Nanobody edits against a bacterial plasmid stabilization protein

Target, a bacterial plasmid stabilization protein: MITLLAKAERDLRRIGPGPQRGRILAGLRDLDAGSDNLDTKALVGSAPWLRLRVGDYRVLYRDTDSAAGVVHVITRIVHRRELDRAVTTLPEG

Starting nanobody (both chains numbered sequentially): QVQLVESGGGSVQAGGSLRLSCAASGNTSSIKQMGWFRQGPGKEREGVASILTSNGVTYYTDSVKGRFTISQDNAKNTIYLQMNSLKPEDTAMYFCAGANWTIGGGLYYDSYDYWGRGTQVTVSS

Predicted structure:
């Protein structure tokens, strides 16, 4: 399950429909499915936060459990040039 | 393979109400999320409301909050849109949509897999 926090929703709307957003949505769909072929990494020094790479974009998220299974909570969807700044604004824990 | 069929569209005066229905058939167990979208003349298709089929969690675009209600009847594989306090700016072709995956706040038309043909809603001033 994919949940978009308010900032992530704004990020996705700013990107807008098109090839880049299509690839981002395909990446999120693969994350929801639990695919093994995703480019994900832990963010060093920012546990429990993770990063999914989709082309030039970075999806910042964390995982939580629910009655219906794992929920991927997306906080930001940013261009790689903005990653360092976006990481400084991640909520703790 | 999934088919979606909308009904309940029509003409109404401003301040009036309409209830839209969308019946799903075919491989309906694959559907994880359903929603209502609308497209006015010369405008892009926009999300109106969505519902997660497993737990009934709903999302609304800001312009319809407090006026529109999405609901589901899983026994009938049907969703509804109760539209109250209708305004002329609500005039649009309304489409039912479904997806085989879940994205919260899922009012992004390019995240949906299945689409109905649409039903027209016209609100006169």
């Amino acid at each position: 399950m994919i949940t978009l926090l308010a900032k992530a929703e704004r990020d996705l709307r700013r990107i807008g429909p098109g090839p880049q957003r299509g690839r981002i949505l395909a990446g999120l769909r693969d994350l929801d499915a639990g695919s093994d072929n995703l480019d994900t990494k832990a963010l060093v020094g920012s546990a429990p936060w993770l990063r999914l790479r989709v082309g030039d974009y970075r999806v910042l998220y964390r995982d939580t459990d629910s009655a219906a299974g794992v929920v991927h909570v997306i906080t930001r969807i940013v261009h790689r040039r903005e990653l360092d700044r976006a990481v400084t604004t991640l909520p703790e824990g | 393979q999934v088919q979606l069929v909308e009904s309940g569209g029509g003409s109404v005066q401003a301040g009036g109400s309409l209830r839209l229905s969308c019946a799903a058939s075919g491989n309906t167990s694959s559907i994880k999320q359903m929603g209502w979208f609308r497209q006015g003349p010369g405008k892009e298709r926009e999300g109106v409301a969505s519902i997660l089929t497993s737990n009934g969690v709903t999302y609304y675009t800001d312009s319809v909050k407090g006026r529109f209600t999405i609901s589901q009847d899983n026994a009938k594989n049907t969703i509804y849109l109760q539209m109250n306090s209708l305004k002329p700016e609500d005039t649009a072709m309304y489409f039912c949509a479904g997806a085989n995956w879940t994205i919260g706040g899922g009012l992004y038309y390019d995240s949906y897999d299945y689409w109905g043909r649409g039903t027209q809603v016209t609100v006169s001033s």

All structures and binding effects here were computed, so experiments might give different results.

1. The first candidate carried T102P in CDR3, and the result was a large predicted loss. T102 had only brushed target M1, I2 and D32, and proline kept just the light touch on I2, while binder W101 picked up D32. Those small changes hardly explain the outcome. Proline restricts the backbone and lacks an amide hydrogen, which may suit this stretch of loop poorly.

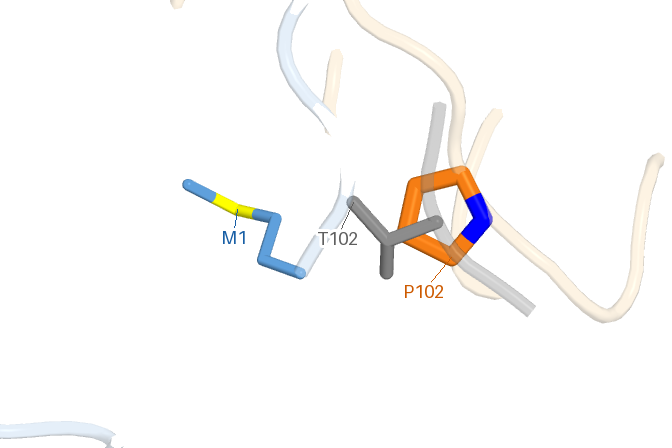
T102P near target M1, with the old side chain in gray, the new one in orange and target residues in blue. Here and below, any dashes link polar atoms that lie close in one sampled model; only those that persist from model to model count as bonds in the text.

2. With G104R, Y108G and D113P together, the modelled interaction got much weaker. The candidate could not be placed reliably on the target. In the incumbent, G104 made a backbone hydrogen bond with target I2, Y108 rested against L4 and L12, and D113 formed a salt bridge with R29. Removing both a ring and a charge probably hurt, but the blame cannot be divided.

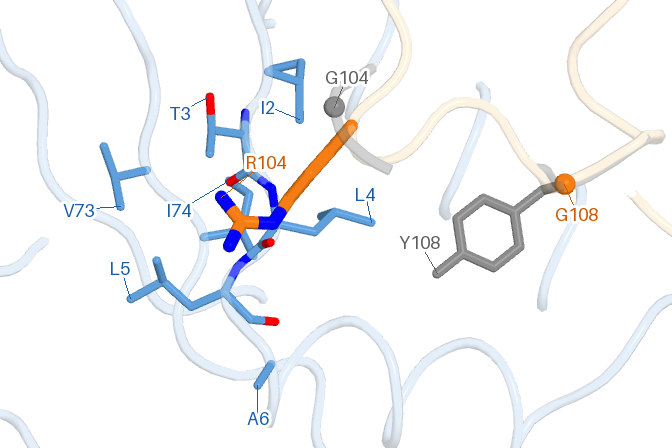
Y108G and G104R, laid onto the earlier design's pose, with target I2, T3, L4, L5, A6, V73 and I74.

3. W101M was tried alone, and its predicted effect was strongly negative. The tryptophan had lain against L25, L28 and R29 on a target helix, and with methionine no dependable pose emerged. Methionine is also hydrophobic, so the site likely needs more than that: a broad, rigid ring can cover both the leucines and the aliphatic stem of an arginine.

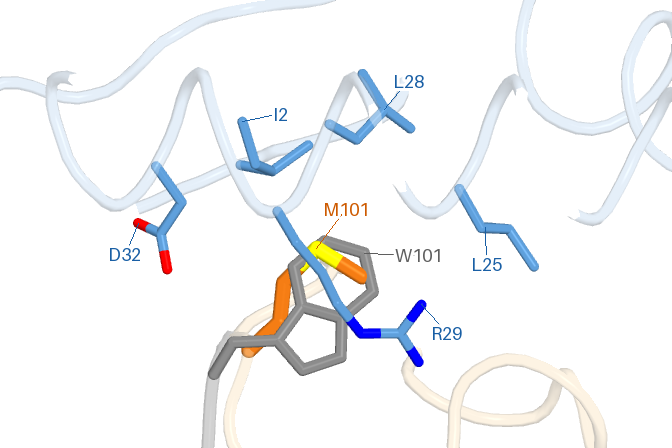
W101M with target I2, L25, L28, R29 and D32.

4. Pairing L52R in CDR2 with I103L in CDR3 gave a predicted gain. Arginine at 52 only grazed target M1, where leucine had made firmer contact. L103 sat against the target's strand residues I2 and L4, just as isoleucine had. Leucine branches farther from the backbone and may fit there more comfortably, though the contacts do not show which edit helped. Both were carried forward in the new incumbent.

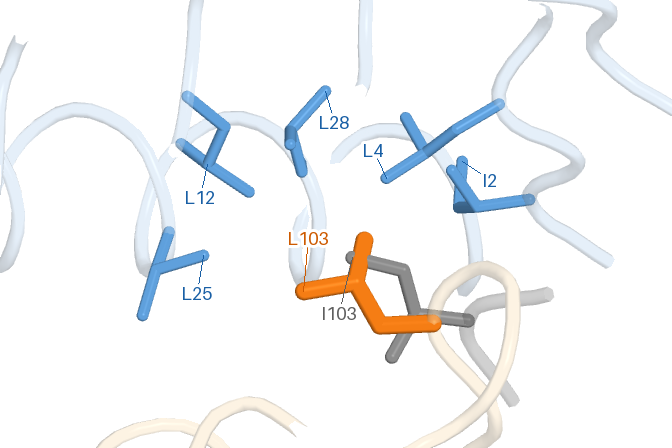
I103L with target I2, L4, L12, L25 and L28.

5. T102P was applied to this incumbent, and the modelled interaction became far weaker. Position 102 lost its faint contacts with target M1 and I2. Its neighbours also let go of I2: L103 lost its side-chain contact and G104 its backbone hydrogen bond. New hydrogen bonds from binder W101 to target D32, and from the G105 backbone to target E9, did not compensate. Two similar outcomes suggest that proline disturbs the loop where it meets the target strand.

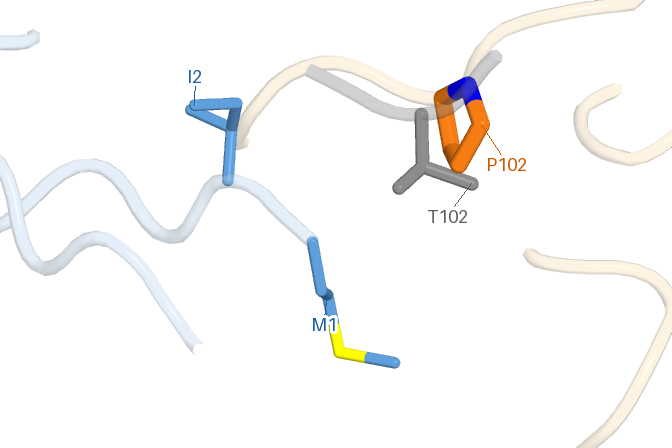
T102P beside target M1 and I2.

6. Combining G104R with Y108H produced a large predicted loss. R104 extended the backbone pairing from target I2 to L4, and binder T102 gained contact with M1 and a backbone bond to I2. H108 kept E9 and L12 and reached R13, but gave up the tyrosine's contact with L4 and its hydrogen bond to E9. A smaller, more polar ring may cover this patch poorly, although the two edits were not separated.

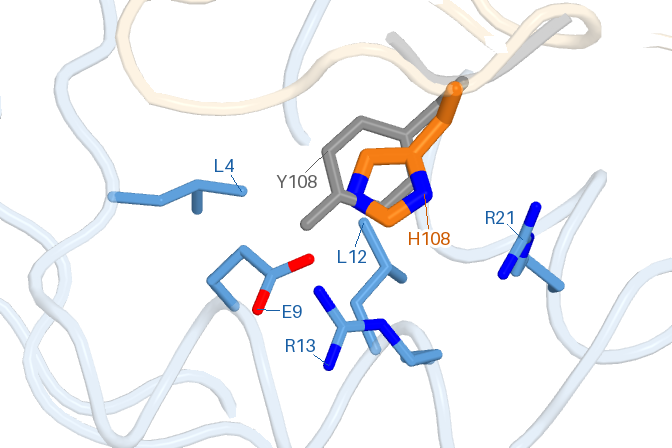
Y108H with target L4, E9, L12, R13 and R21.

7. The next candidate had W101Q, Y109M and S111Y, and the predicted effect was heavily negative. No trustworthy pose was found. In the incumbent, W101 contacted target I2, L25, L28 and R29, Y109 leaned on P17, and S111 skimmed L25 and R29. Given the methionine result, removing the tryptophan could have been enough, so little can be concluded about the other two edits.

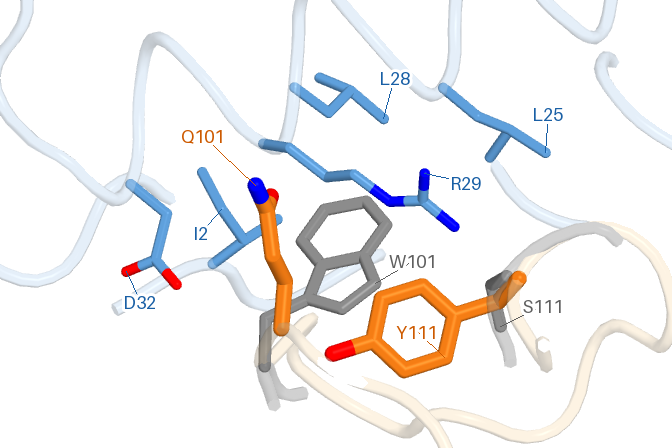
W101Q and S111Y with target I2, L25, L28, R29 and D32.

8. T102N, D110I and D113S together made the modelled interaction much weaker. The salt bridges from D110 to target R21 and from D113 to R29 were gone: I110 made nonpolar contact with L12, R21 and L25, and S113 hardly reached R29. The pose shifted, with N102 bonding to the backbone of target I2 and L4 and touching T3. Binder L103 lost I2, and Y108 lost L4 and its hydrogen bond to E9. The acids may help hold the loop in position.

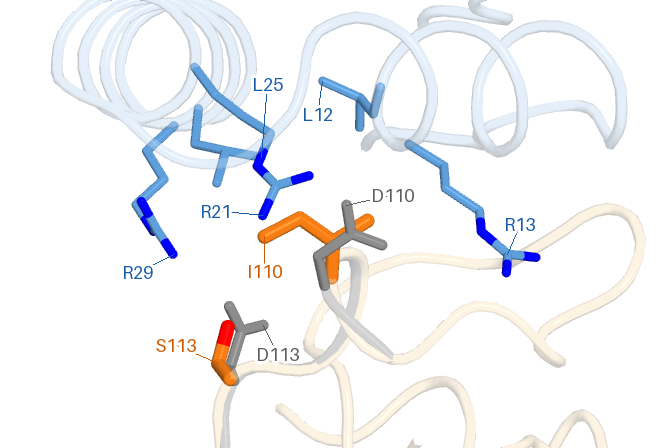
D110I and D113S with target L12, R13, R21, L25 and R29, the old binder laid onto the new pose.

9. For G104K, L107I and Y108F, the predicted effect was positive. K104 made backbone bonds with target L4 as well as I2, and its side chain lay against T3. F108 gave up the hydrogen bond to E9 but stayed against L4, E9 and L12, and added R13 and R21. Position 107 had no lasting contact before or after, and binder S111 settled onto target L25. Phenylalanine plausibly suits a patch of leucines and the carbon stems of charged residues, but no edit can take sole credit. All three entered the incumbent.

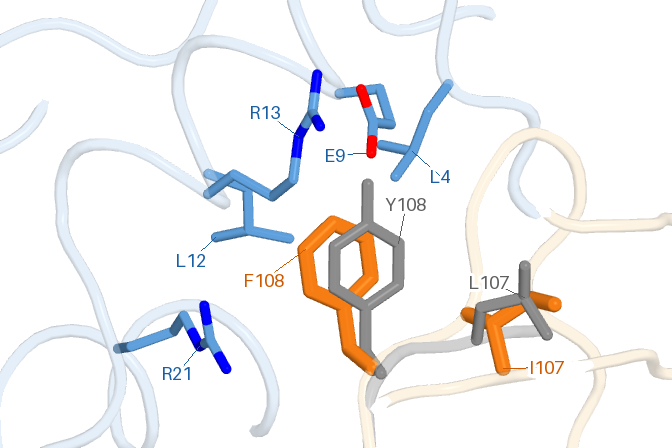
Y108F and L107I with target L4, E9, L12, R13 and R21.

10. With R52I alone, the modelled interaction got stronger. The arginine had been lying against target M1 in the incumbent, whereas isoleucine only brushed it. Elsewhere, the backbone of binder I107 gained a hydrogen bond to target R13. The local contact does not explain the gain, and an indirect effect on how CDR3 sits is one possibility. This candidate became the incumbent.

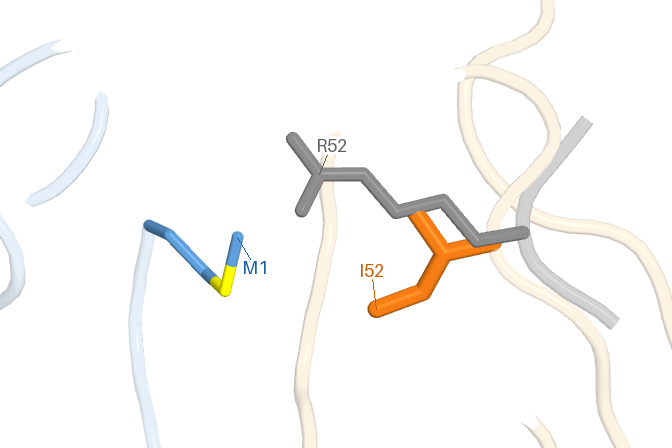
R52I near target M1.

11. A candidate with Y59F, F108M and D113H showed a large predicted loss. F59, in CDR2, lost the tyrosine's marginal contact with target E9. M108 kept E9, L12 and R13 but not R21, and H113 touched R29 without the salt bridge. The I107 bond to target R13 disappeared, while binder T102 gained a backbone bond to I2. The missing ring and the missing charge are both plausible causes.

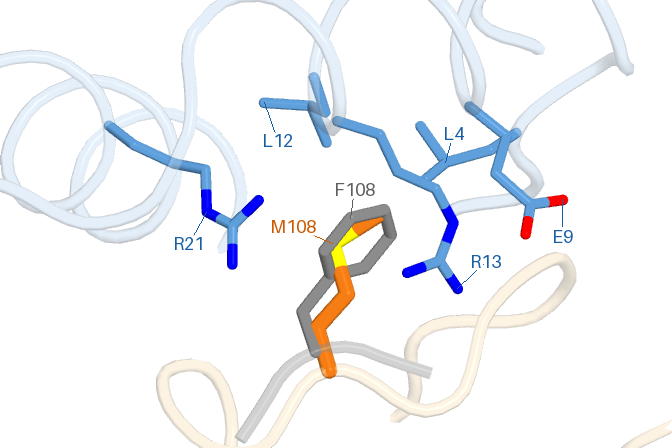
F108M with target L4, E9, L12, R13 and R21.

12. The single edit F108V had a strongly negative predicted effect. Phenylalanine had covered target E9, L12, R13 and R21, whereas valine only grazed L12, R21 and L25. The I107 bond to R13 was lost too, and a new backbone bond from binder S111 to target R29 did not make up for it. Valine is hydrophobic but apparently too short to fill this site.

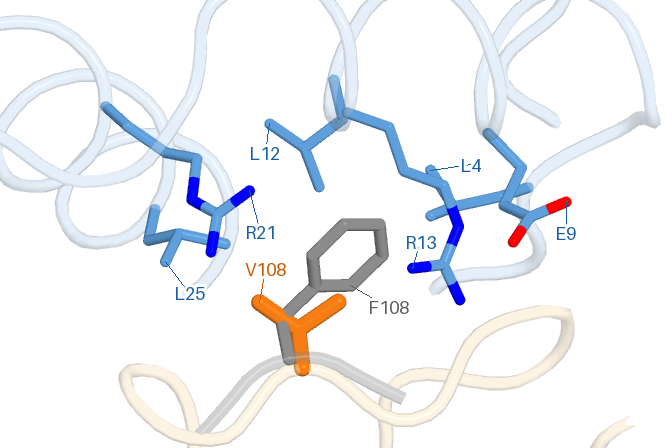
F108V with target L4, E9, L12, R13, R21 and L25.

13. G105K, F108Y and D113I came next, and the modelled interaction weakened sharply. Y108 retained only target L12, I113 lost the salt bridge and scarcely met R29, and K105 brushed E9 much as glycine had. Binder K104 lost its backbone bond to L4, and I107 its bond to R13. New contacts from W101 and T102 to target D32, and from T102 to I2, were not enough. Tyrosine had served at 108 in earlier incumbents, so its hydroxyl should not be assumed to explain the whole loss.

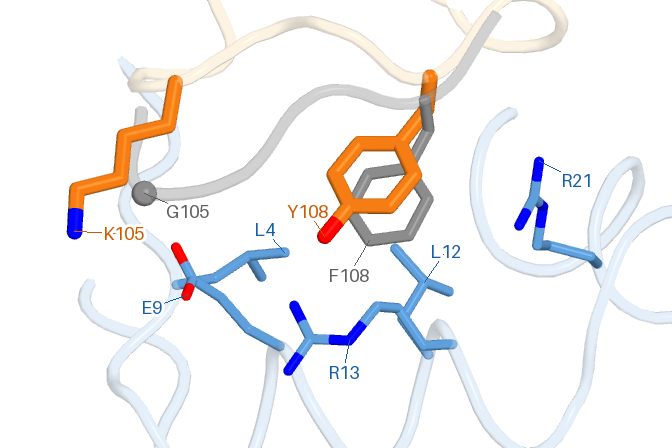
F108Y and G105K with target L4, E9, L12, R13 and R21.

14. D110F on its own brought a large predicted loss. Aspartate had formed a salt bridge with target R21 while resting against L25, and with phenylalanine the binder had no reliable placement. A bulky neutral ring cannot pair with the arginine's charge and may also crowd the site. This agrees with the earlier loss involving isoleucine here.

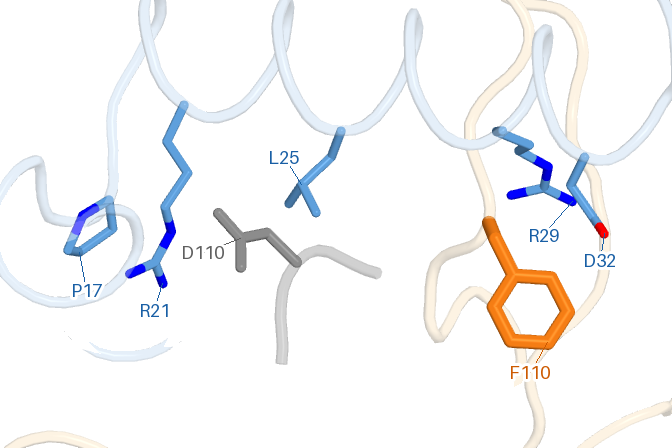
D110F, laid onto the earlier design's pose, with target P17, R21, L25, R29 and D32.

15. With T102V, G106S and D110E, the predicted effect was negative, though milder than the earlier losses. E110 preserved the salt bridge to target R21 and the L25 contact, and added contact with G22 and a hydrogen bond to the G18 backbone. V102 lay against M1, and S106 only skimmed L4 and E9. However, binder I107 lost its bond to R13 and S111 lost L25. Keeping the charge may have limited the damage, but the three effects cannot be separated.

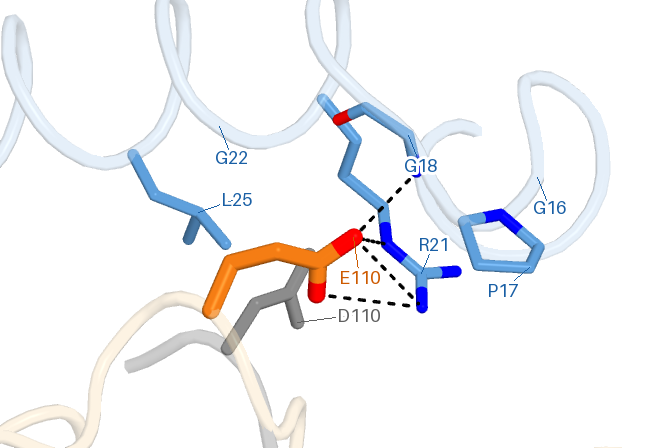
D110E with target G16, P17, G18, R21, G22 and L25.

16. N100D with L103E made the modelled interaction far weaker. D100 lost the asparagine's slight contact with target R29, so the added acid found no partner there. E103 kept L4 but lost I2, and the contacts from binder I107 to R13 and from S111 to L25 also went. A carboxylate among hydrophobic residues that had accepted both isoleucine and leucine is the likelier cause, though it was not tested alone.

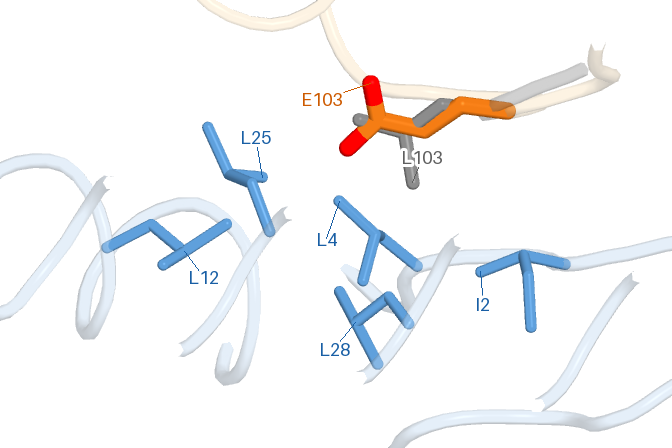
L103E with target I2, L4, L12, L25 and L28.

The best design overall was candidate 10, which differed from the start by L52I, I103L, G104K, L107I and Y108F. It showed a large predicted gain over the starting nanobody, and its interface was modelled with confidence.

Final sequence: QVQLVESGGGSVQAGGSLRLSCAASGNTSSIKQMGWFRQGPGKEREGVASIITSNGVTYYTDSVKGRFTISQDNAKNTIYLQMNSLKPEDTAMYFCAGANWTLKGGIFYDSYDYWGRGTQVTVSS

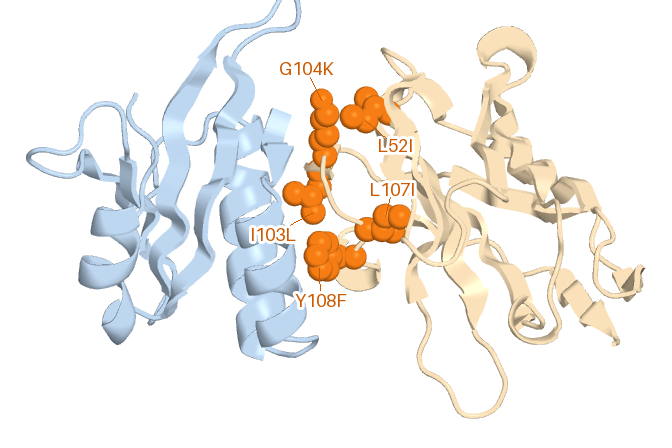
The final complex, with the target in pale blue, the binder in pale orange and the side chains that differ from the start as orange spheres.

For this target, the predictions favor a CDR3 with large rings at two positions: tryptophan at 101 against target L28 and R29, and phenylalanine at 108 across target E9, L12, R13 and R21. They favor acids facing the target's arginines, with D110 paired to R21 and D113 to R29, although 113 was only ever edited in combination.

Along the target's first strand, the preferred arrangement is an aliphatic residue such as leucine at 103 against I2 and L4, followed by K104, whose backbone pairs with those same residues. Supporting contacts run from the binder's I107 backbone to R13, from Y109 to P17 and from S111 to L25. In CDR2, isoleucine is favored over arginine at 52, despite little direct contact.

The predictions argue against proline at 102, smaller nonaromatic residues at 101 or 108, replacing either acid with a neutral residue, and probably an acid at 103. Extra backbone bonds to the target strand appeared in several losing candidates, so they are not worth trading for the rings or the salt bridges.